Side-chain swaps in a minibinder against dUTPase

The target was dUTPase from Bacillota.

Target sequence: MTINLNDLFAKQRELDAHIQANHHLTYASTREKRLLALLVELGEFANETRAFKFWSLKSPSPIEKILDEYADGMHFFLSLGIDIGSEKHIYQMEMPPLDLTNQVLQVYHLIDVMGQSLTVATFEAAFASFLNIPLLLGRGPDDVIGAYYQKLGVNYKRQQEKY

Starting binder: DEDEDEDEDEETEEEIEELEEMIEMVIEGIEAIEQALAKIYRKKSRLRRQGGSGDNKKAIEKLEELQELLFDIYDVLVQILRVLSKEKEELQQ

In silico complex, binder last:
Amino acid sequence: MTINLNDLFAKQRELDAHIQANHHLTYASTREKRLLALLVELGEFANETRAFKFWSLKSPSPIEKILDEYADGMHFFLSLGIDIGSEKHIYQMEMPPLDLTNQVLQVYHLIDVMGQSLTVATFEAAFASFLNIPLLLGRGPDDVIGAYYQKLGVNYKRQQEKY
Amino acid sequence: DEDEDEDEDEETEEEIEELEEMIEMVIEGIEAIEQALAKIYRKKSRLRRQGGSGDNKKAIEKLEELQELLFDIYDVLVQILRVLSKEKEELQQ
Repeated sequence: MTINLNDLFAKQRELDAHIQANHHLTYASTREKRLLALLVELGEFANETRAFKFWSLKSPSPIEKILDEYADGMHFFLSLGIDIGSEKHIYQMEMPPLDLTNQVLQVYHLIDVMGQSLTVATFEAAFASFLNIPLLLGRGPDDVIGAYYQKLGVNYKRQQEKY
Repeated sequence: DEDEDEDEDEETEEEIEELEEMIEMVIEGIEAIEQALAKIYRKKSRLRRQGGSGDNKKAIEKLEELQELLFDIYDVLVQILRVLSKEKEELQQ
């Protein structure tokens, strides 16, 4: 399944420029904080799936809630990709050979590799692995893109400052 | 001299307040467009899950035409936001 992220990268670049201008920040000055935020958001996503909660019989959260937390991770991945100059905006979503728990662990591993050496190659490996997660939930490219736009409006409001 | 300084400060504060009101209105417009886009993508996802009929394919194509118009409006609103934000920042220096 092909996912075209050209518009999402463009929209994220616009949001990042707005945030950076408002707070007098750069990609370099926020890089480690964005990496930490990405790890936190992946954990919040995992919480909503409940995939690791072997002690509980409770069902996962509704898919809309799960995708909402996934979209937070998308925002930080896109921001990191723009930061390091990744030009790959079209990805192939492929069903991973792992269950959800192990796929999330693989993404954590690849984010750690990326954090030790942020390059185009390490970013694209981590991001590709993250983009495969929705297939394990029965969701495709339009679900990912829709969740991104649903969350994007909240981010602009959070940047509004009073004089 | 001191009275002139106070009058300039009051005019600058009024200009900043007006810019902030316009910025808030523009951000509300941006969010409305983003909500519309999110709804379009959810509809496309539902149509694709219902299976590939000729009617569903045509419906998806029409939604994609609406997407393009909304992207054009979105880009203009973000440009306006940048102009207003820069003007506000310059008055605050």

All structures and effects on binding were predicted by computation, not measured.

The first mutant was A38N, with the starting binder as the reference. A38, in binder helix 1, sat against target Y149 and Q150. Compared with the reference, the binder carrying A38N showed a large predicted loss of affinity. No reliable pose emerged, possibly because asparagine was too bulky for a spot where alanine lay close to the target helix.

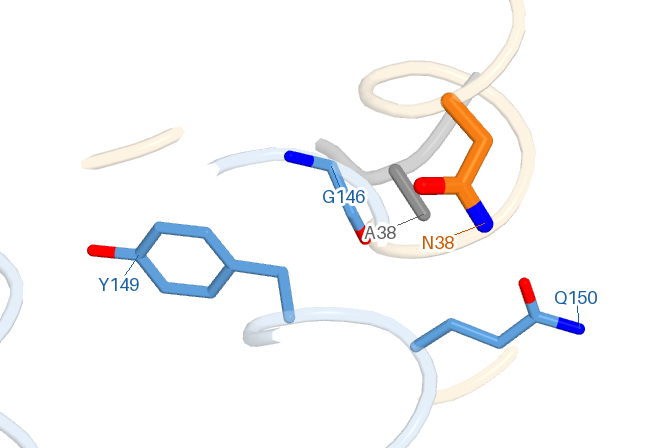
A38N beside target G146, Y149 and Q150, with the old side chain gray, the new one orange and the target's residues blue. Only one of the repeated predictions is pictured each time, with dashes for its possible hydrogen bonds; the discussion ignores those that don't recur across predictions.

E24G+L37P altered helix 1, where E24 grazed target Q160 and L37 leaned on target Y149. Scored against the target, this mutant suffered a large computed loss in affinity. It could not be placed with confidence. Glycine and proline both tend to destabilize helices, so either swap could have been responsible.

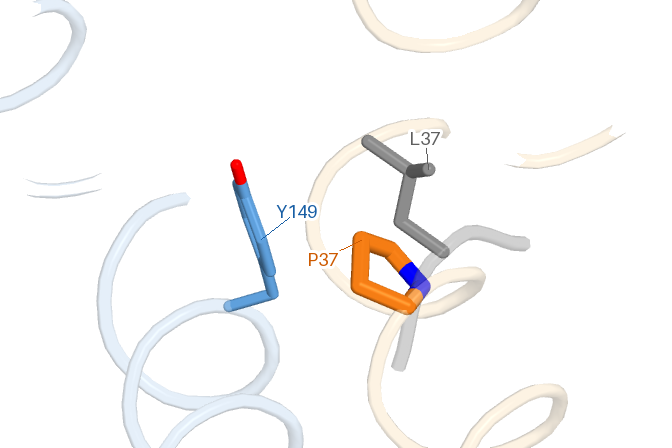
L37P near target Y149, with the mutant laid onto the reference pose.

F71M+D75Q moved to helix 2. F71 touched target D7 and Y149, while D75 formed a salt bridge with target K11 and lay near the like-charged E14. With these swaps, the prediction was that affinity would probably stay put. M71 kept only D7, and Q75 had no steady partner. Binder R42 traded target Q150 for E64, and binder V78 and L81 lost E14 and H18, respectively. Gains and losses may have cancelled, and the reference stood.

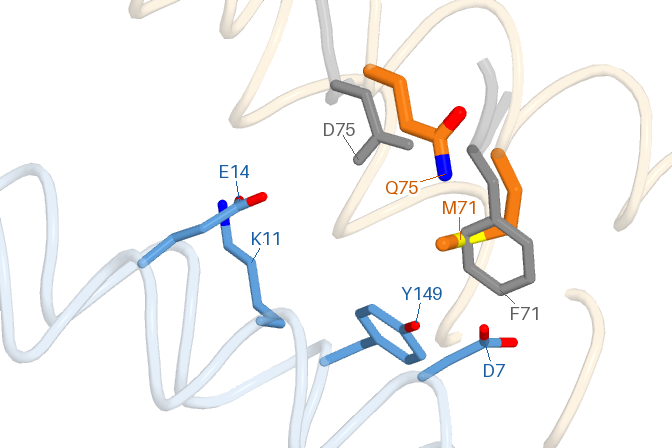
F71M+D75Q with target D7, K11, E14 and Y149.

E31R+R48Q replaced two charged residues in helix 1. E31 rested on target G153 and paired with K157, and R48 paired with target D142. The model output was impaired binding, with no trustworthy pose. Arginine would face a like charge in K157, and glutamine cannot form a salt bridge, but the two effects were not separated.

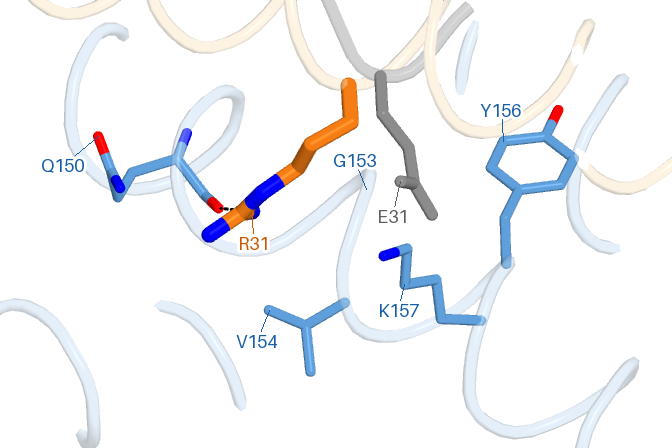
E31R among target Q150, G153, V154, Y156 and K157.

F71N returned to the helix 2 phenylalanine that touched target D7 and Y149. Its predicted effect on binding was a probable improvement, and it became the reference. N71 hydrogen-bonded to target K11, while binder D75 moved away from both K11 and E14. Binder R82 gained a salt bridge to target E14, and binder K88 reached target Y163. A small polar amide may have suited these charged surroundings better than an aromatic ring.

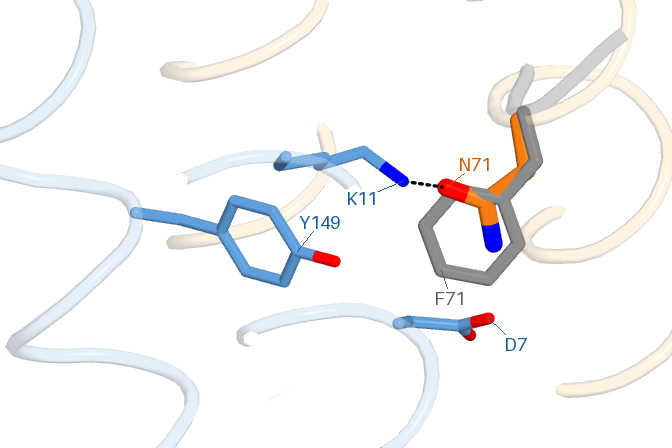
F71N with target D7, K11 and Y149.

E24T changed a helix 1 residue that had no steady target contact in the new reference. By comparison, the binder carrying it showed essentially no change in predicted affinity. T24 hydrogen-bonded to target Q160, and the K88 contact disappeared. A hydrogen bond at the rim, competing with water, was probably worth little.

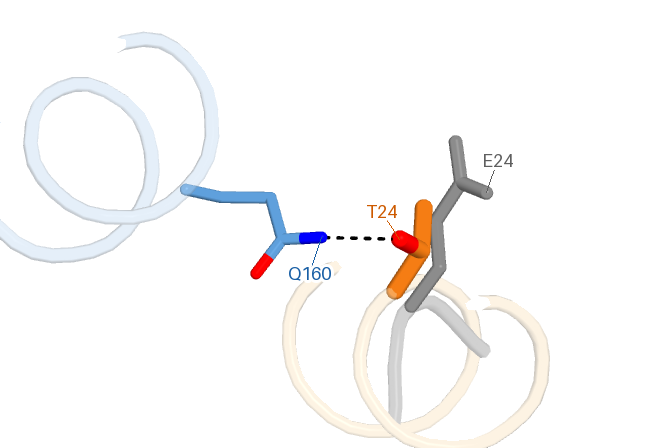
E24T beside target Q160.

R49E reversed a charge late in helix 1, where R49 paired with target D143 but lay near the positive R139. Scored against the target, the mutant had about the same computed affinity. E49 paired with R139 instead, and K88 again let go of Y163. With both charges on offer, one salt bridge apparently substituted for another.

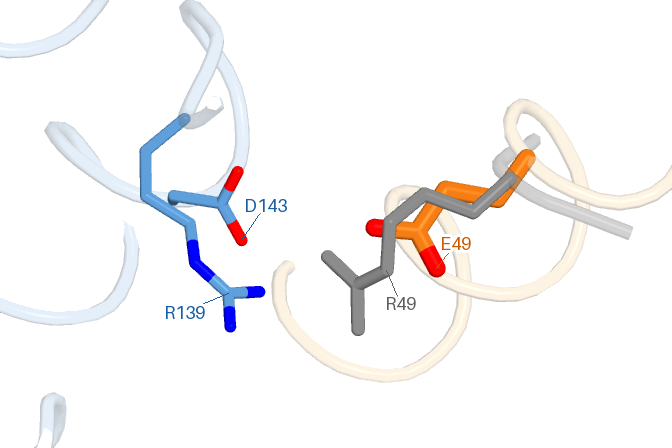
R49E with target R139 and D143.

L37W enlarged the helix 1 leucine resting on target Y149. With this swap, affinity was expected to decrease. W37 kept Y149 and also reached target K11, so the contacts alone did not explain the loss. The rigid indole may have fitted the space less well than leucine.

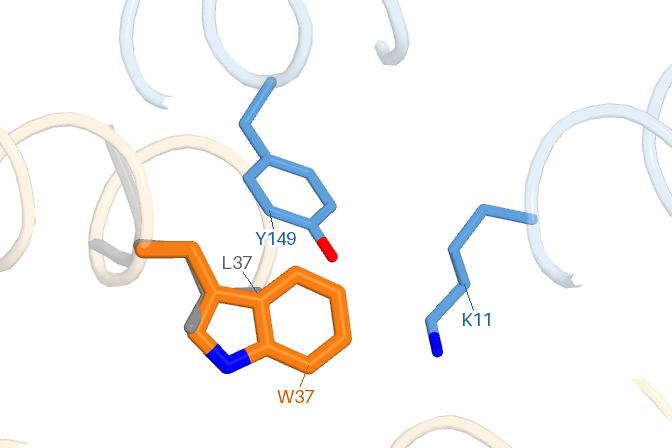
L37W with target K11 and Y149.

R49M+K88G removed a positive charge from each helix. R49 paired with target D143 near R139, and K88 touched target Y163. The model returned impaired binding. Neither new residue held a steady contact. Since the K88 contact had vanished before without penalty, likelier causes were the missing salt bridge at 49 or glycine loosening helix 2, though neither was isolated.

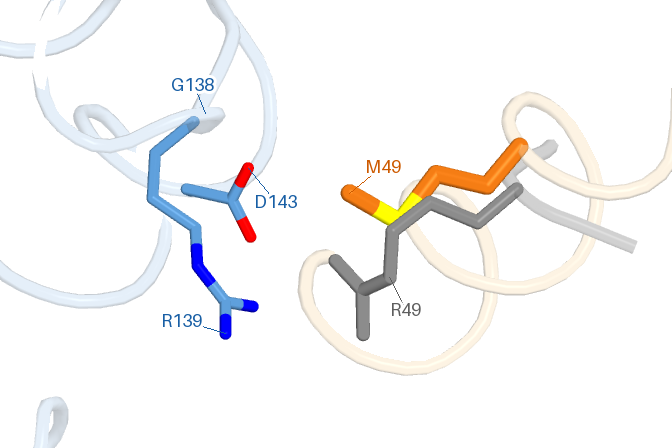
R49M near target G138, R139 and D143.

R48K exchanged the helix 1 arginine paired with target D142. For predicted binding, it was a probable wash. K48 kept the salt bridge, suggesting that either positive side chain could serve, and the K88 contact dropped out once more.

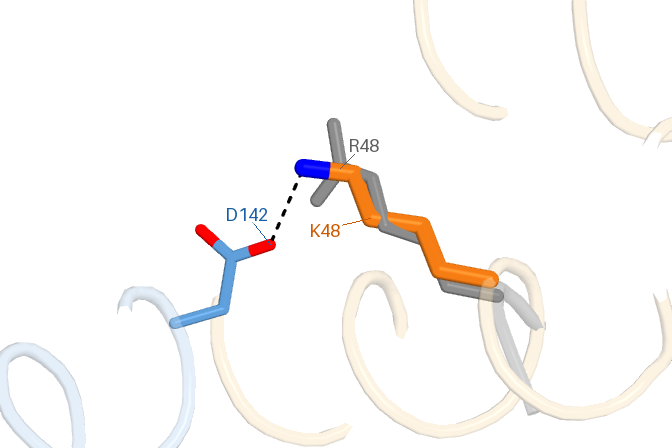
R48K with target D142.

R42F replaced a helix 1 arginine that hydrogen-bonded to target Q150. Relative to the reference, the binder carrying it showed a predicted gain in affinity, and it became the new reference, alongside F71N. F42 lay across target D143, G146 and A147. Glycine and alanine leave a shallow patch on a helix, which a flat ring could plausibly cover. Binder I27 also gained target K157, while binder Q35 lost its hydrogen bond to Q150 and K88 left Y163.

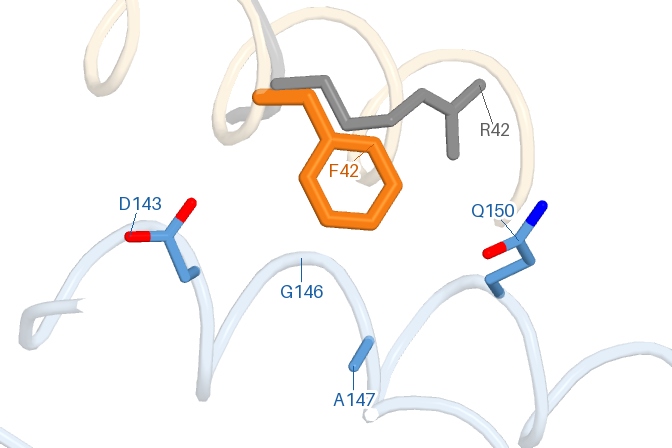
R42F with target D143, G146, A147 and Q150.

Q67R added a charge at a helix 2 position with no steady target partner. Scored against the target, it gave no real change in computed affinity. R67 formed a salt bridge with target D7, and binder E34 picked up target Y149. The ion pair was perhaps too exposed to add much, and the swap was not kept.

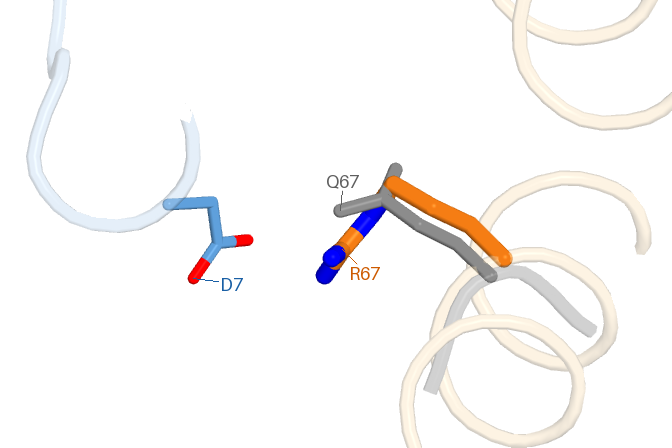
Q67R beside target D7.

G52P fell in the loop between the binder helices, where glycine made no lasting target contact. With proline there, predicted affinity would probably hold steady. P52 also stayed clear of the target, and I27 lost K157. The loop seemed to tolerate stiffening without benefiting from it.

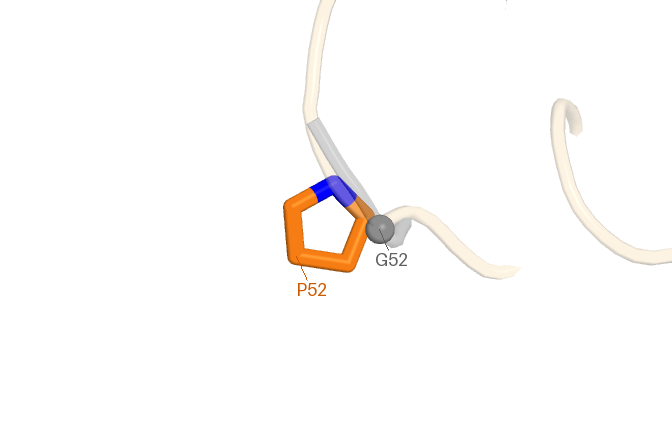
G52P, with no target residue close enough to be drawn.

E34T+V78I changed both helices. E34 touched target L152 and G153 and hydrogen-bonded to the G153 backbone, while V78 touched target E14. The model output was greatly improved binding, and both swaps entered the reference. T34 retained those contacts and added a hydrogen bond to the Y149 backbone, and I78 reached Y156 as well as E14. Binder Q35 settled against target Q150 and binder Y74 against L152, although R82 lost its bridge to E14 and D75 again approached that like charge. The short threonine may have let the helices sit closer while isoleucine filled a gap, but neither swap was tested alone.

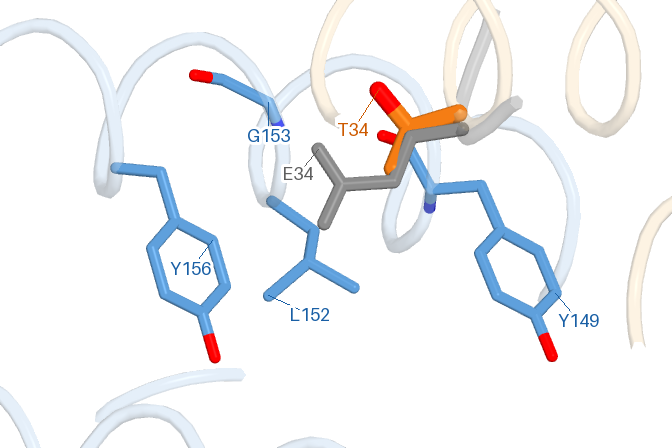
E34T with target Y149, L152, G153 and Y156.

A38P replaced the helix 1 alanine that now nestled against target G146, Y149 and Q150. Its computed effect on binding was a probable impairment, and a large one. P38 touched the same residues, but binder E31 lost G153 and Q35 lost Q150, while D75 regained its bridge to K11. Proline probably distorted the helix. Together with A38N, this suggested a need for a small, helix-friendly residue.

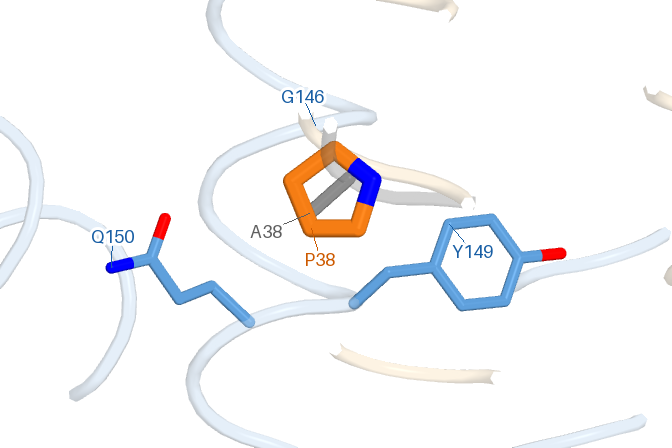
A38P with target G146, Y149 and Q150.

The best design combined E34T+R42F+F71N+V78I, and was predicted to bind far better than the start, with a confidently modelled interface.

Final binder: DEDEDEDEDEETEEEIEELEEMIEMVIEGIEAITQALAKIYFKKSRLRRQGGSGDNKKAIEKLEELQELLNDIYDVLIQILRVLSKEKEELQQ

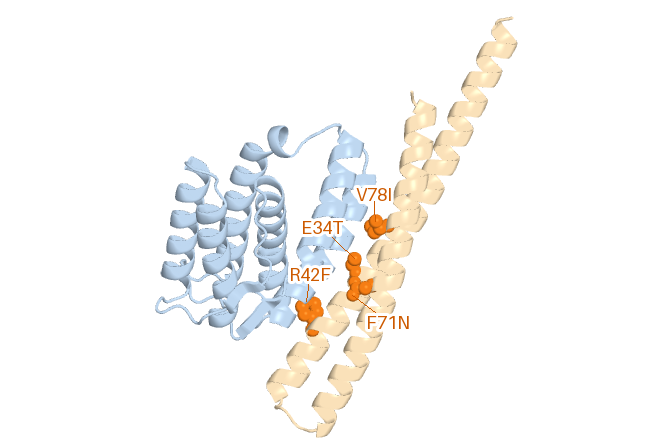
The final complex, with the target pale blue, the binder pale orange and the side chains that differ from the start as orange spheres.

The predictions favored an unbroken helix 1 laid along the target helix from D142 to Q160. At its center they favored a short hydrogen-bonding residue at 34, leucine at 37, alanine at 38 and an aromatic ring at 42 over target G146 and A147. Binder I27, I30 and Y41 supplied further packing, but were never varied. The favored designs kept a negative charge at 31 facing target K157, a positive one at 48 facing D142, and either charge at 49.

On helix 2, the predictions favored a small polar residue at 71 near target K11 and isoleucine at 78 against Y156, although the evidence for 34 and 78 came only as a pair. They disfavored proline within the binding helix, extra bulk at 37 or 38, and combinations that removed the charge pairs. New polar contacts at 24 and 67 brought no predicted gain.